# Mutating a minibinder against ribosome hibernation promoting factor

The target is ribosome hibernation promoting factor, a bacterial protein that helps hold ribosomes in an inactive state. Its binding site consists mostly of strands and loops, with aromatic and aliphatic patches bordered by charged residues.

Target sequence: MKIQITGRHLKLTPAIRDYVEAKISKAEKYFDNIVWAQVTLSVEKRAHQAEVILHAGRQTLRALSQAATLYAAIDLASDKVDGQLRKLKEKLKNRHKPGESAPEVAEREMDPRPVRFSVIKQVPMTSMTAEEAAAEMERLGFVFWMYNDSDSGDVQVIYRRQDDSFGLLQPARKGSR

Starting binder, 78 residues with three helices: PSEYDELDMLYARIKELFKEIKKLKAKLESPELREQLDDAVDEVVNMISQDPSVPTLRNGVMFLFALIYFQRLQIAKQ

Predicted starting complex, target first:
């Protein structure tokens, strides 16, 4: 499960990240179709808030909790979504043909090897600079662009960030191993 | 109805791609590359969370495939 953690007006320490990941990952014991989670932690006027959003396929479960401590707010929000997951699981089992198409097939596919391919590495890529790639991505309305970087000769990926800046994936620098 | 079936299939594929990206990221030796990949995956999450439509989920899947290809290239160079 992918877990995205955002802090607002507080510093996300490794200890906080580890605590959130442990608490939210426990939800997979109740429902194995959780695709990703978004956790927003904030402090407003000495009150700590934790918002947890679980994405179980098309279904979205939300909880917002406040407490005097951050860890308590996380616990409360986690407990609320756990309750919602149990209700969702029961509701899906009570519907006719709840496992007809997705869960049974997905469970079999997940055991052996869910994704195995190298399809992309055989496809020729356009050579351009990072600036040209950003311009082409914007002009064509794509959210990312993979290209051969003409300055380095390496494959790079450029993408648009939520704040309208660009992100760049490039090979590791020499000596950064 | 068929749109809902495609949404369910796209979510299932995104879940598998997140698992593969995490597996490949653990093989990367560079902390800088791992951080760059975390940022890119977070932007995929941001995009599909804002608009969970079939076209957006398809764009998310394509982006995640590109991230997997990039990771495999870097692992091979190690």
């Amino acid at each position: 499960m992918k877990i995205q953690i955002t802090g607002r007006h507080l510093k996300l320490t490794p200890a906080i990240r580890d605590y959130v990941e442990a608490k939210i990952s426990k939800a997979e014991k109740y429902f194995d179709n959780i695709v990703w989670a978004q956790v927003t932690l904030s402090v407003e006027k000495r009150a700590h808030q934790a918002e947890v959003i679980l994405h179980a396929g098309r279904q979205t479960l939300r909880a917002l909790s406040q407490a005097a401590t951050l860890y308590a707010a996380i616990d409360l929000a986690s407990d609320k979504v756990d309750g919602q997951l149990r209700k969702l699981k029961e509701k899906l089992k009570n519907r006719h043909k709840p496992g007809e198409s997705a869960p049974e097939v997905a469970e079999r596919e997940m055991d052996p090897r869910p994704v195995r391919f190298s399809v992309i590495k055989q496809v020729p890529m356009t050579s351009m600079t990072a600036e040209e790639a950003a311009a082409e991505m914007e002009r064509l309305g794509f959210v990312f662009w993979m290209y051969n970087d003409s300055d380095s000769g390496d494959v790079q990926v450029i993408y648009r960030r939520q704040d309208d800046s660009f992100g760049l994936l490039q090979p590791a620098r020499k000596g950064s191993r | 109805p068929s749109e809902y079936d495609e949404l369910d299939m796209l979510y299932a594929r995104i879940k598998e791609l997140f698992k593969e990206i995490k597996k490949l990221k653990a093989k990367l030796e560079s902390p800088e590359l791992r951080e760059q990949l975390d940022d890119a995956v977070d932007e995929v999450v941001n995009m599909i969370s804002q608009d969970p439509s079939v076209p957006t989920l398809r764009n998310g899947v394509m982006f995640l495939f590109a991230l997997i290809y990039f990771q495999r290239l870097q692992i091979a160079k190690q």

Every structure and binding effect described here is computed, and none has been measured. Each round mutates the baseline, meaning the best design so far. Target residues are always identified as such; all other residues belong to the binder.

## Round 1

What do I14N/F63W/Y69S do to the starting design?

Prediction: They are expected to reduce affinity greatly. In the baseline, I14 rests on target V35, F63 on target F144 and Y159, and Y69 on target M146. The variant cannot be placed reliably, so its contacts are unknown. Disrupted hydrophobic packing is plausible, but no single mutation can be blamed.

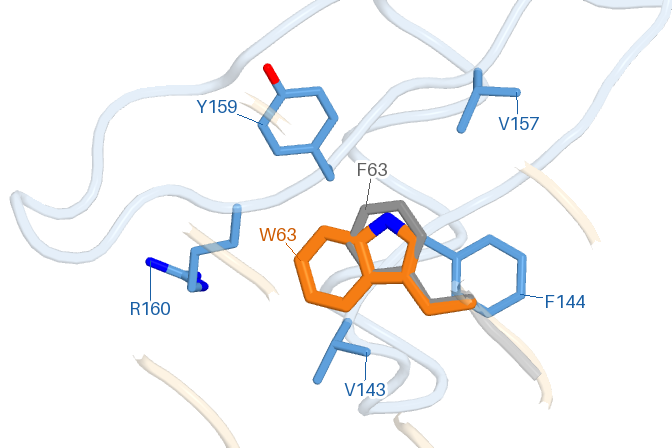
F63W overlaid on the baseline pose near target F144 and Y159, with the old side chain gray, the new one orange and target residues blue. Throughout, dashed lines are the polar contacts of just the one model drawn; the discussion ignores those that don't recur across predictions.

## Round 2

How does N46H, in helix 2, affect binding?

Prediction: It is predicted to be neutral, and the baseline stands. N46 hydrogen-bonds to target Q4 and Q162; histidine keeps only the latter partner. New contacts elsewhere, from R13 to the target D111 backbone and from F65 to target P114, may offset the loss.

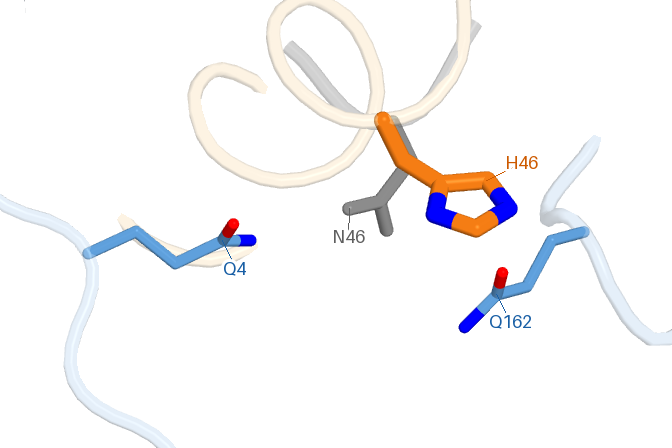
N46H beside target Q4 and Q162.

## Round 3

What follows from F18I/E43H/L73V, one mutation in each helix?

Prediction: The combination is predicted to be strongly deleterious. Originally, F18 lies against target K2, V35 and W36, E43 against target Y159, R161 and Q162, and L73 against target V155. No dependable pose emerges for the variant. Shrinking hydrophobic side chains and removing an acid near an arginine could both contribute.

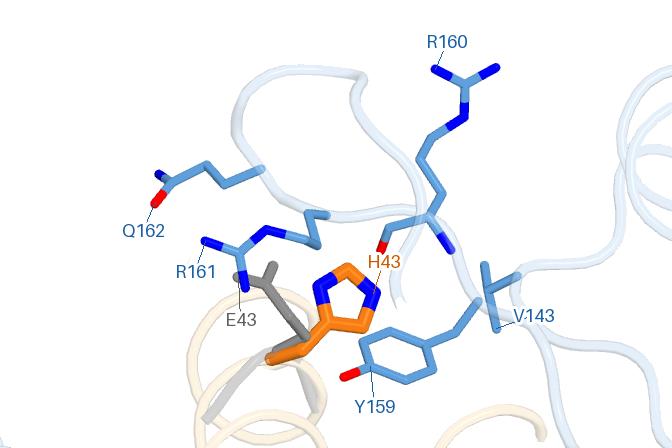
E43H overlaid on the baseline pose near target Y159, R161 and Q162.

## Round 4

What is the effect of Y4D/L10G in helix 1?

Prediction: This pair is expected to enhance affinity and joins the baseline. Y4 packs against target R58, and aspartate keeps that contact while adding a salt bridge. Position 10 has no lasting target contact before or after, so charge pairing is the likelier explanation, although neither mutation is tested alone.

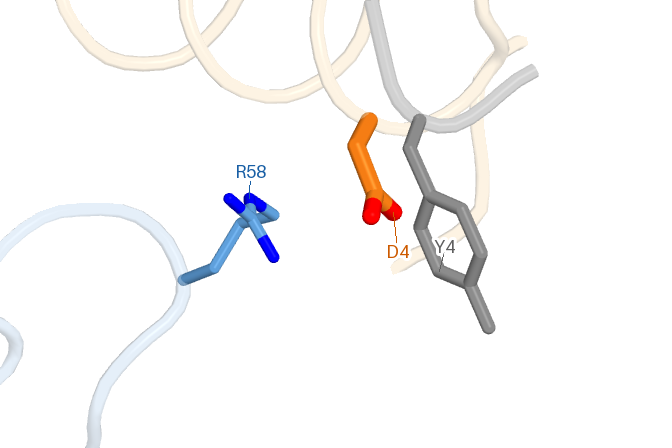
Y4D beside target R58.

## Round 5

How does A12R/Q36V compare with the baseline?

Prediction: It is predicted to destabilize the complex and is dropped. In helix 2, Q36 hydrogen-bonds to the target Q170 backbone. Valine's side chain cannot do this; it meets target L169, while its backbone bonds to target Y159. R12 reaches target M110, where alanine had no steady partner. The lost glutamine bond may outweigh these and other gains.

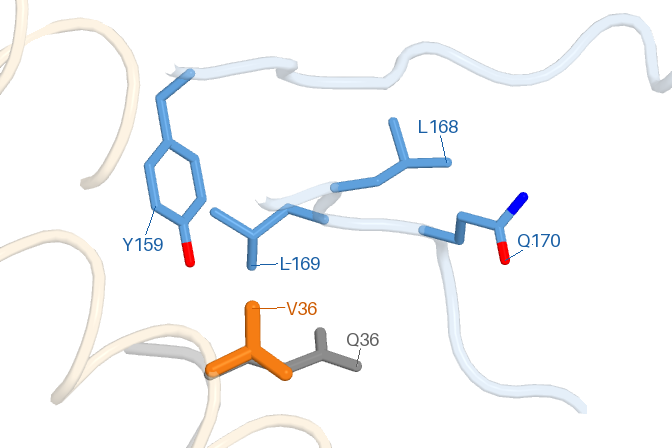
Q36V among target Y159, L169 and Q170.

## Round 6

What happens when helix 1 receives D8Y/G10H/K15I?

Prediction: A large drop in affinity is expected. D8 gives up its salt bridge to target R58, and tyrosine only grazes target T60. K15, which bonds to the target D32 backbone and touches target V35, becomes an isoleucine against target H55 and G57. Position 10 still lacks a partner. The binder shifts, and D4 and L7 also leave target R58, suggesting that this arginine helps anchor the helix.

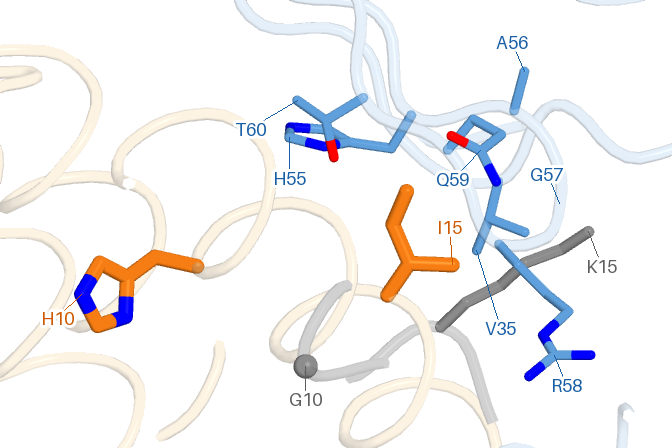
K15I and G10H with target V35, H55, G57 and R58.

## Round 7

Does M9H/F63V alter the stability of the complex?

Prediction: The pair is predicted to destabilize it. In helix 3, F63 spans target F144 and Y159, whereas the shorter valine reaches only the former. Histidine also loses M9's contact with target E109. Reduced aromatic packing is a reasonable explanation, but the two effects are not separated.

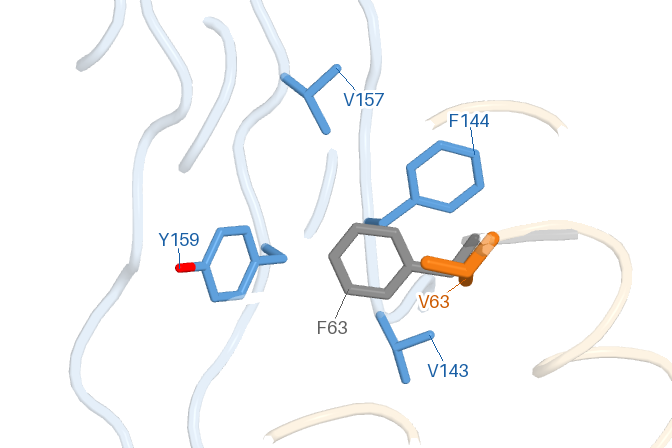
F63V near target F144 and Y159.

## Round 8

How does the binder respond to L7F/D8E/R13E?

Prediction: These helix 1 mutations are expected to reduce affinity sharply. In the baseline, L7 and D8 engage target R58, while R13 brushes target E109. The variant's placement is too uncertain to assign contacts. Altered fit around the arginine and repulsion between E13 and target E109 are only possibilities.

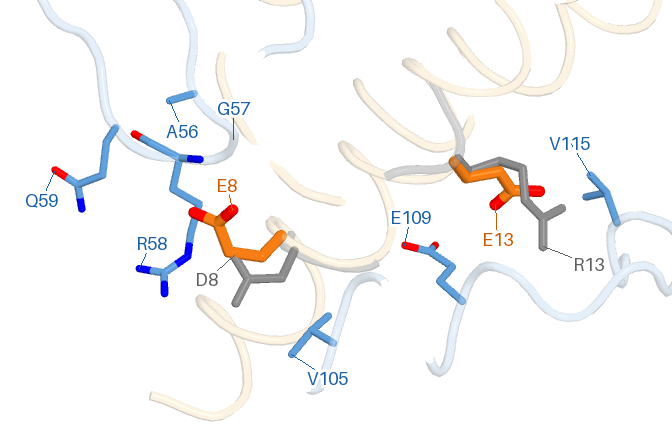
D8E and R13E overlaid on the baseline pose near target R58 and E109.

## Round 9

What does I48M do in helix 2?

Prediction: It is predicted to be beneficial and is carried forward. Both side chains touch target W36, but methionine is unbranched and flexible, and may fit the indole ring more comfortably. Other residues also gain contacts: I14 packs against that tryptophan, S49 hydrogen-bonds to it, and V45 reaches target Q4.

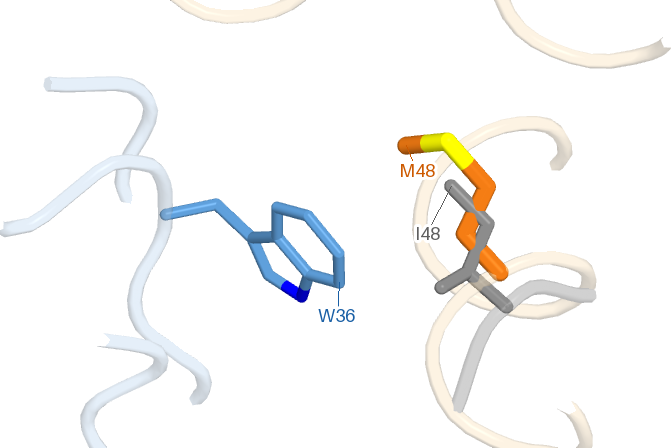
I48M beside target W36.

## Round 10

What is the effect of L7Y alone?

Prediction: Marked destabilization of the complex is predicted. Like leucine, tyrosine contacts target R58, and Y11 gains a bond to the target G57 backbone. However, D8 loses its packing and salt bridge with target R58, and K15 leaves target V35. The larger ring appears to hold its own contact at its neighbors' expense.

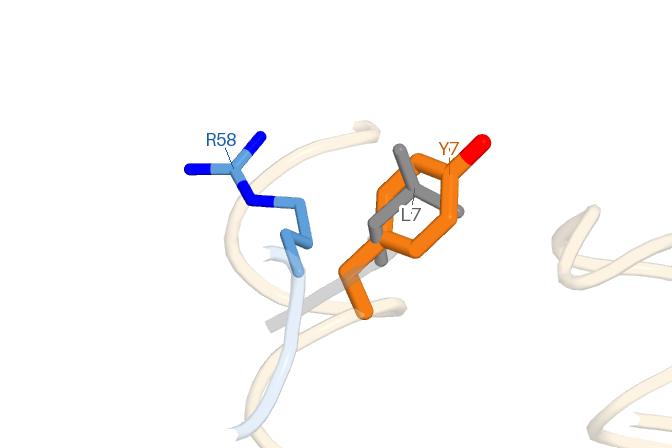
L7Y beside target R58.

## Round 11

How does V41E/N59Q/F65I fare?

Prediction: This set is predicted to stabilize the complex and becomes the baseline. In helix 3, N59 has no steady partner, but the longer glutamine lies against target F142 and V143 and hydrogen-bonds to the latter's backbone. E41 retains valine's contact with target K2, bringing a complementary charge, while I65 abandons phenylalanine's contacts with target F117 and I120. The glutamine may outweigh that loss and K25's new proximity to the like-charged target K2, but its contribution is not isolated.

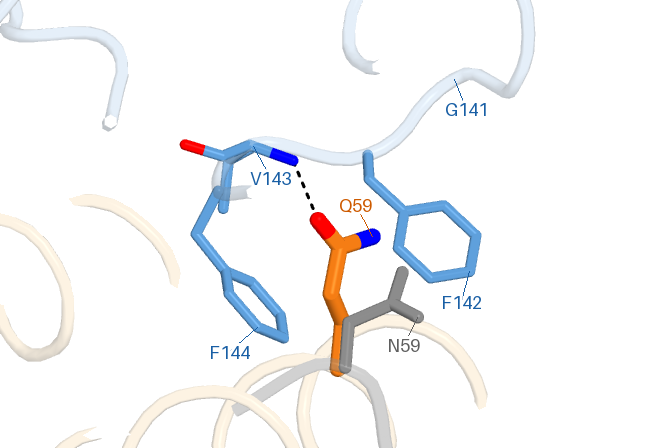
N59Q alongside target F142 and V143.

## Round 12

What happens with L7Y/D39W?

Prediction: The pair is predicted to be highly deleterious. In helix 2, D39 hydrogen-bonds to target Y159 and forms a salt bridge with target R161; tryptophan merely packs against that tyrosine. Position 7 still touches target R58, but the binder moves, and Q36, L37 and A40 lose contacts. Since L7Y alone carries a large predicted penalty, the cost of D39W remains uncertain.

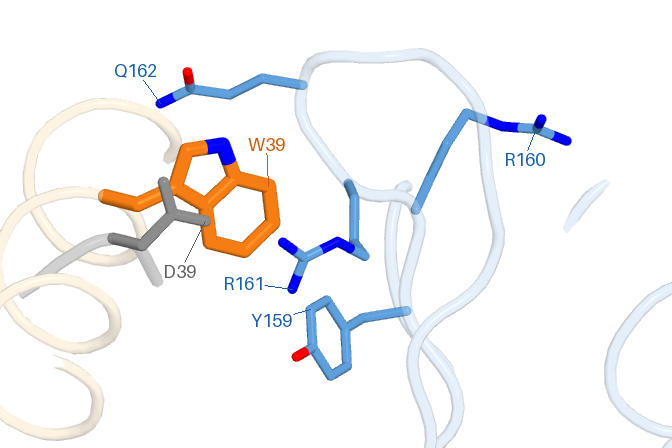
D39W near target Y159 and R161.

## Round 13

Does K19R/S30E change affinity?

Prediction: Affinity is expected to stay about the same, so the pair is not adopted. Neither lysine nor arginine at position 19 steadily contacts the target. At loop position 30, glutamate makes fuller contact with target A172 than serine does. Elsewhere, Q36 gains target L169 as F70 loses target V157, possibly an even exchange.

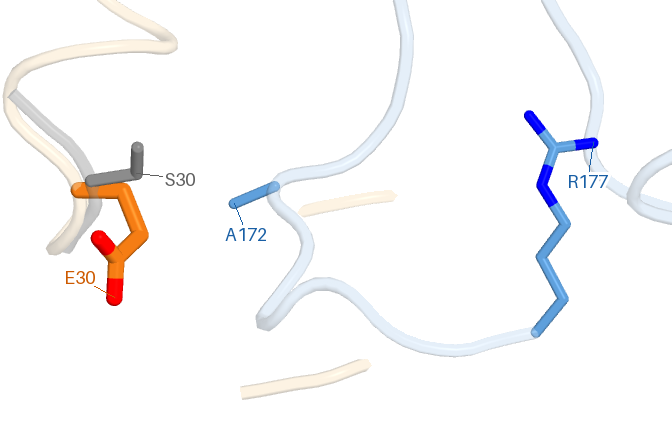
S30E near target A172 and R177.

## Round 14

What results from F18I/D42S?

Prediction: These mutations are expected to reduce affinity. F18 touches target K2 and W36, whereas isoleucine touches target M1 and K2, leaving the tryptophan. Serine stays against target Q4 but replaces D42's salt bridge to target K2 with a hydrogen bond. Losing either the aromatic contact or the charge pair could be responsible.

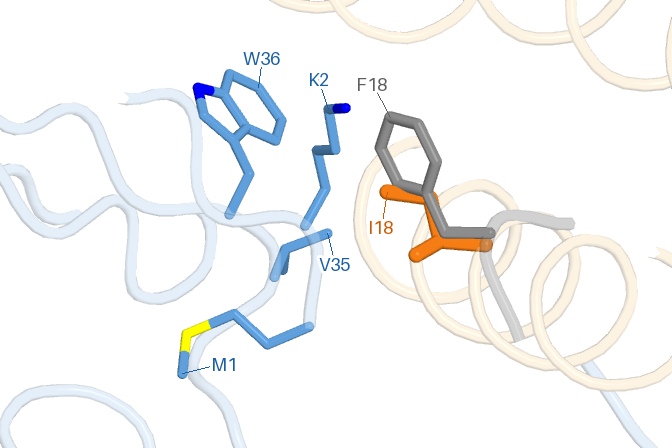
F18I with target M1, K2 and W36.

## Round 15

How does E16Y/M48F affect the complex?

Prediction: The effect is predicted to be deleterious. Y16 finds target V115, where glutamate had no regular contact, and F48 remains against target W36. Elsewhere, D8, Q36 and A40 lose contacts with target R58, Q170 and L169, respectively. A rigid ring may fit position 48 less well than methionine, though E16Y could also be at fault.

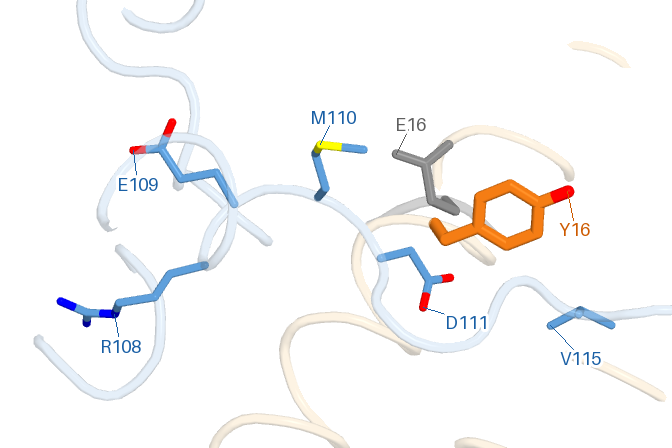
E16Y near target M110 and V115.

## Round 16

What does S49R do in helix 2?

Prediction: It is expected to reduce affinity substantially. Serine hydrogen-bonds to target W36 and Q38, while arginine engages only the glutamine. Although K15 and F18 gain contacts, I14 leaves target W36 and V45 leaves target K2 and Q4. Arginine is probably too bulky to preserve the packing around this position.

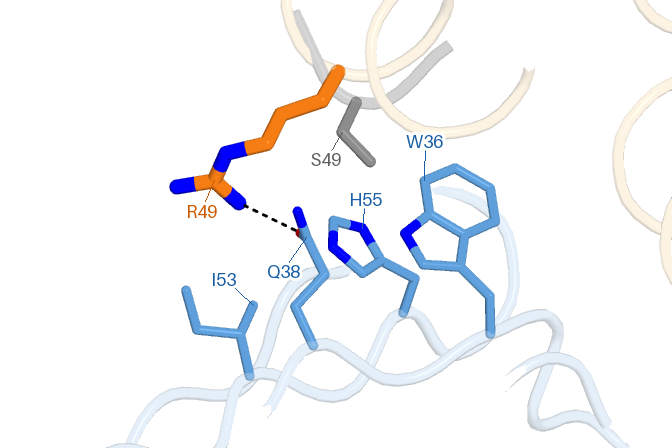
S49R beside target W36 and Q38.

## Round 17

How does F63M, in helix 3, compare with the baseline?

Prediction: It is predicted to destabilize the complex and is not kept. Methionine preserves contact with target V143 and F144 but loses target Y159, as valine did in round 7. M47 and Q59 also lose packing nearby. This single mutation suggests that phenylalanine's broad ring suits the gap between the target's aromatic residues.

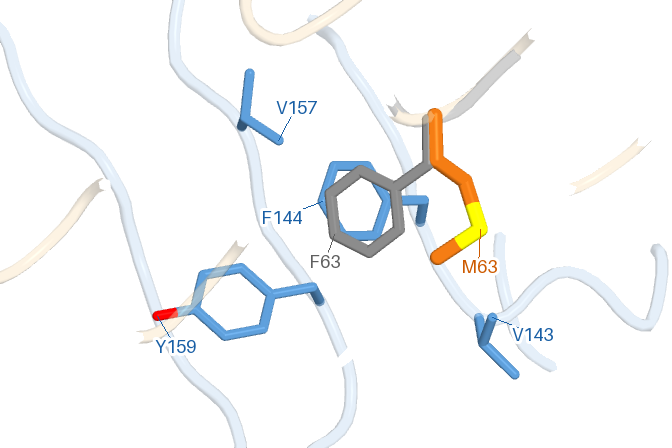
F63M among target V143, F144 and Y159.

## What the predictions favor for this target

The best design is that of round 11, carrying Y4D/L10G/V41E/I48M/N59Q/F65I. It is predicted to bind far better than the start, and its interface is modelled with confidence.

Final sequence: PSEDDELDMGYARIKELFKEIKKLKAKLESPELREQLDDAEDEVVNMMSQDPSVPTLRQGVMFLIALIYFQRLQIAKQ

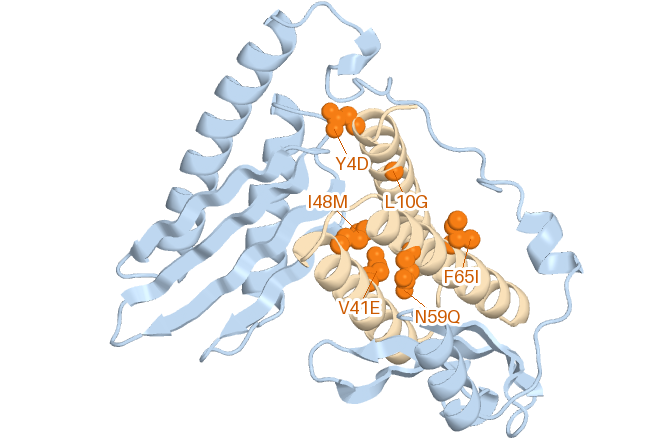
The final complex, with the target pale blue, the binder pale orange and side chains that differ from the start shown as orange spheres.

In helix 1, the predictions favor acidic D4 and D8 around target R58, with leucine at position 7. Target W36 is surrounded by hydrophobic Y11, I14, F18 and M48, plus the small, polar S49. Single mutations support flexible methionine over isoleucine at 48, and serine over arginine at 49.

In helix 2, the favored design pairs D39 with target R161 and D42 with target K2. Glutamines at 36 and, in helix 3, at 59 bond to the target backbone. Evidence for these positions comes only from combined mutations. Helix 3 also favors phenylalanine at 63, bridging target F144 and Y159.

The predictions argue against aromatic residues at 7, arginine at 49, smaller side chains at 63, and trading salt bridges for bulk. A new contact is best judged alongside the neighboring contacts it displaces.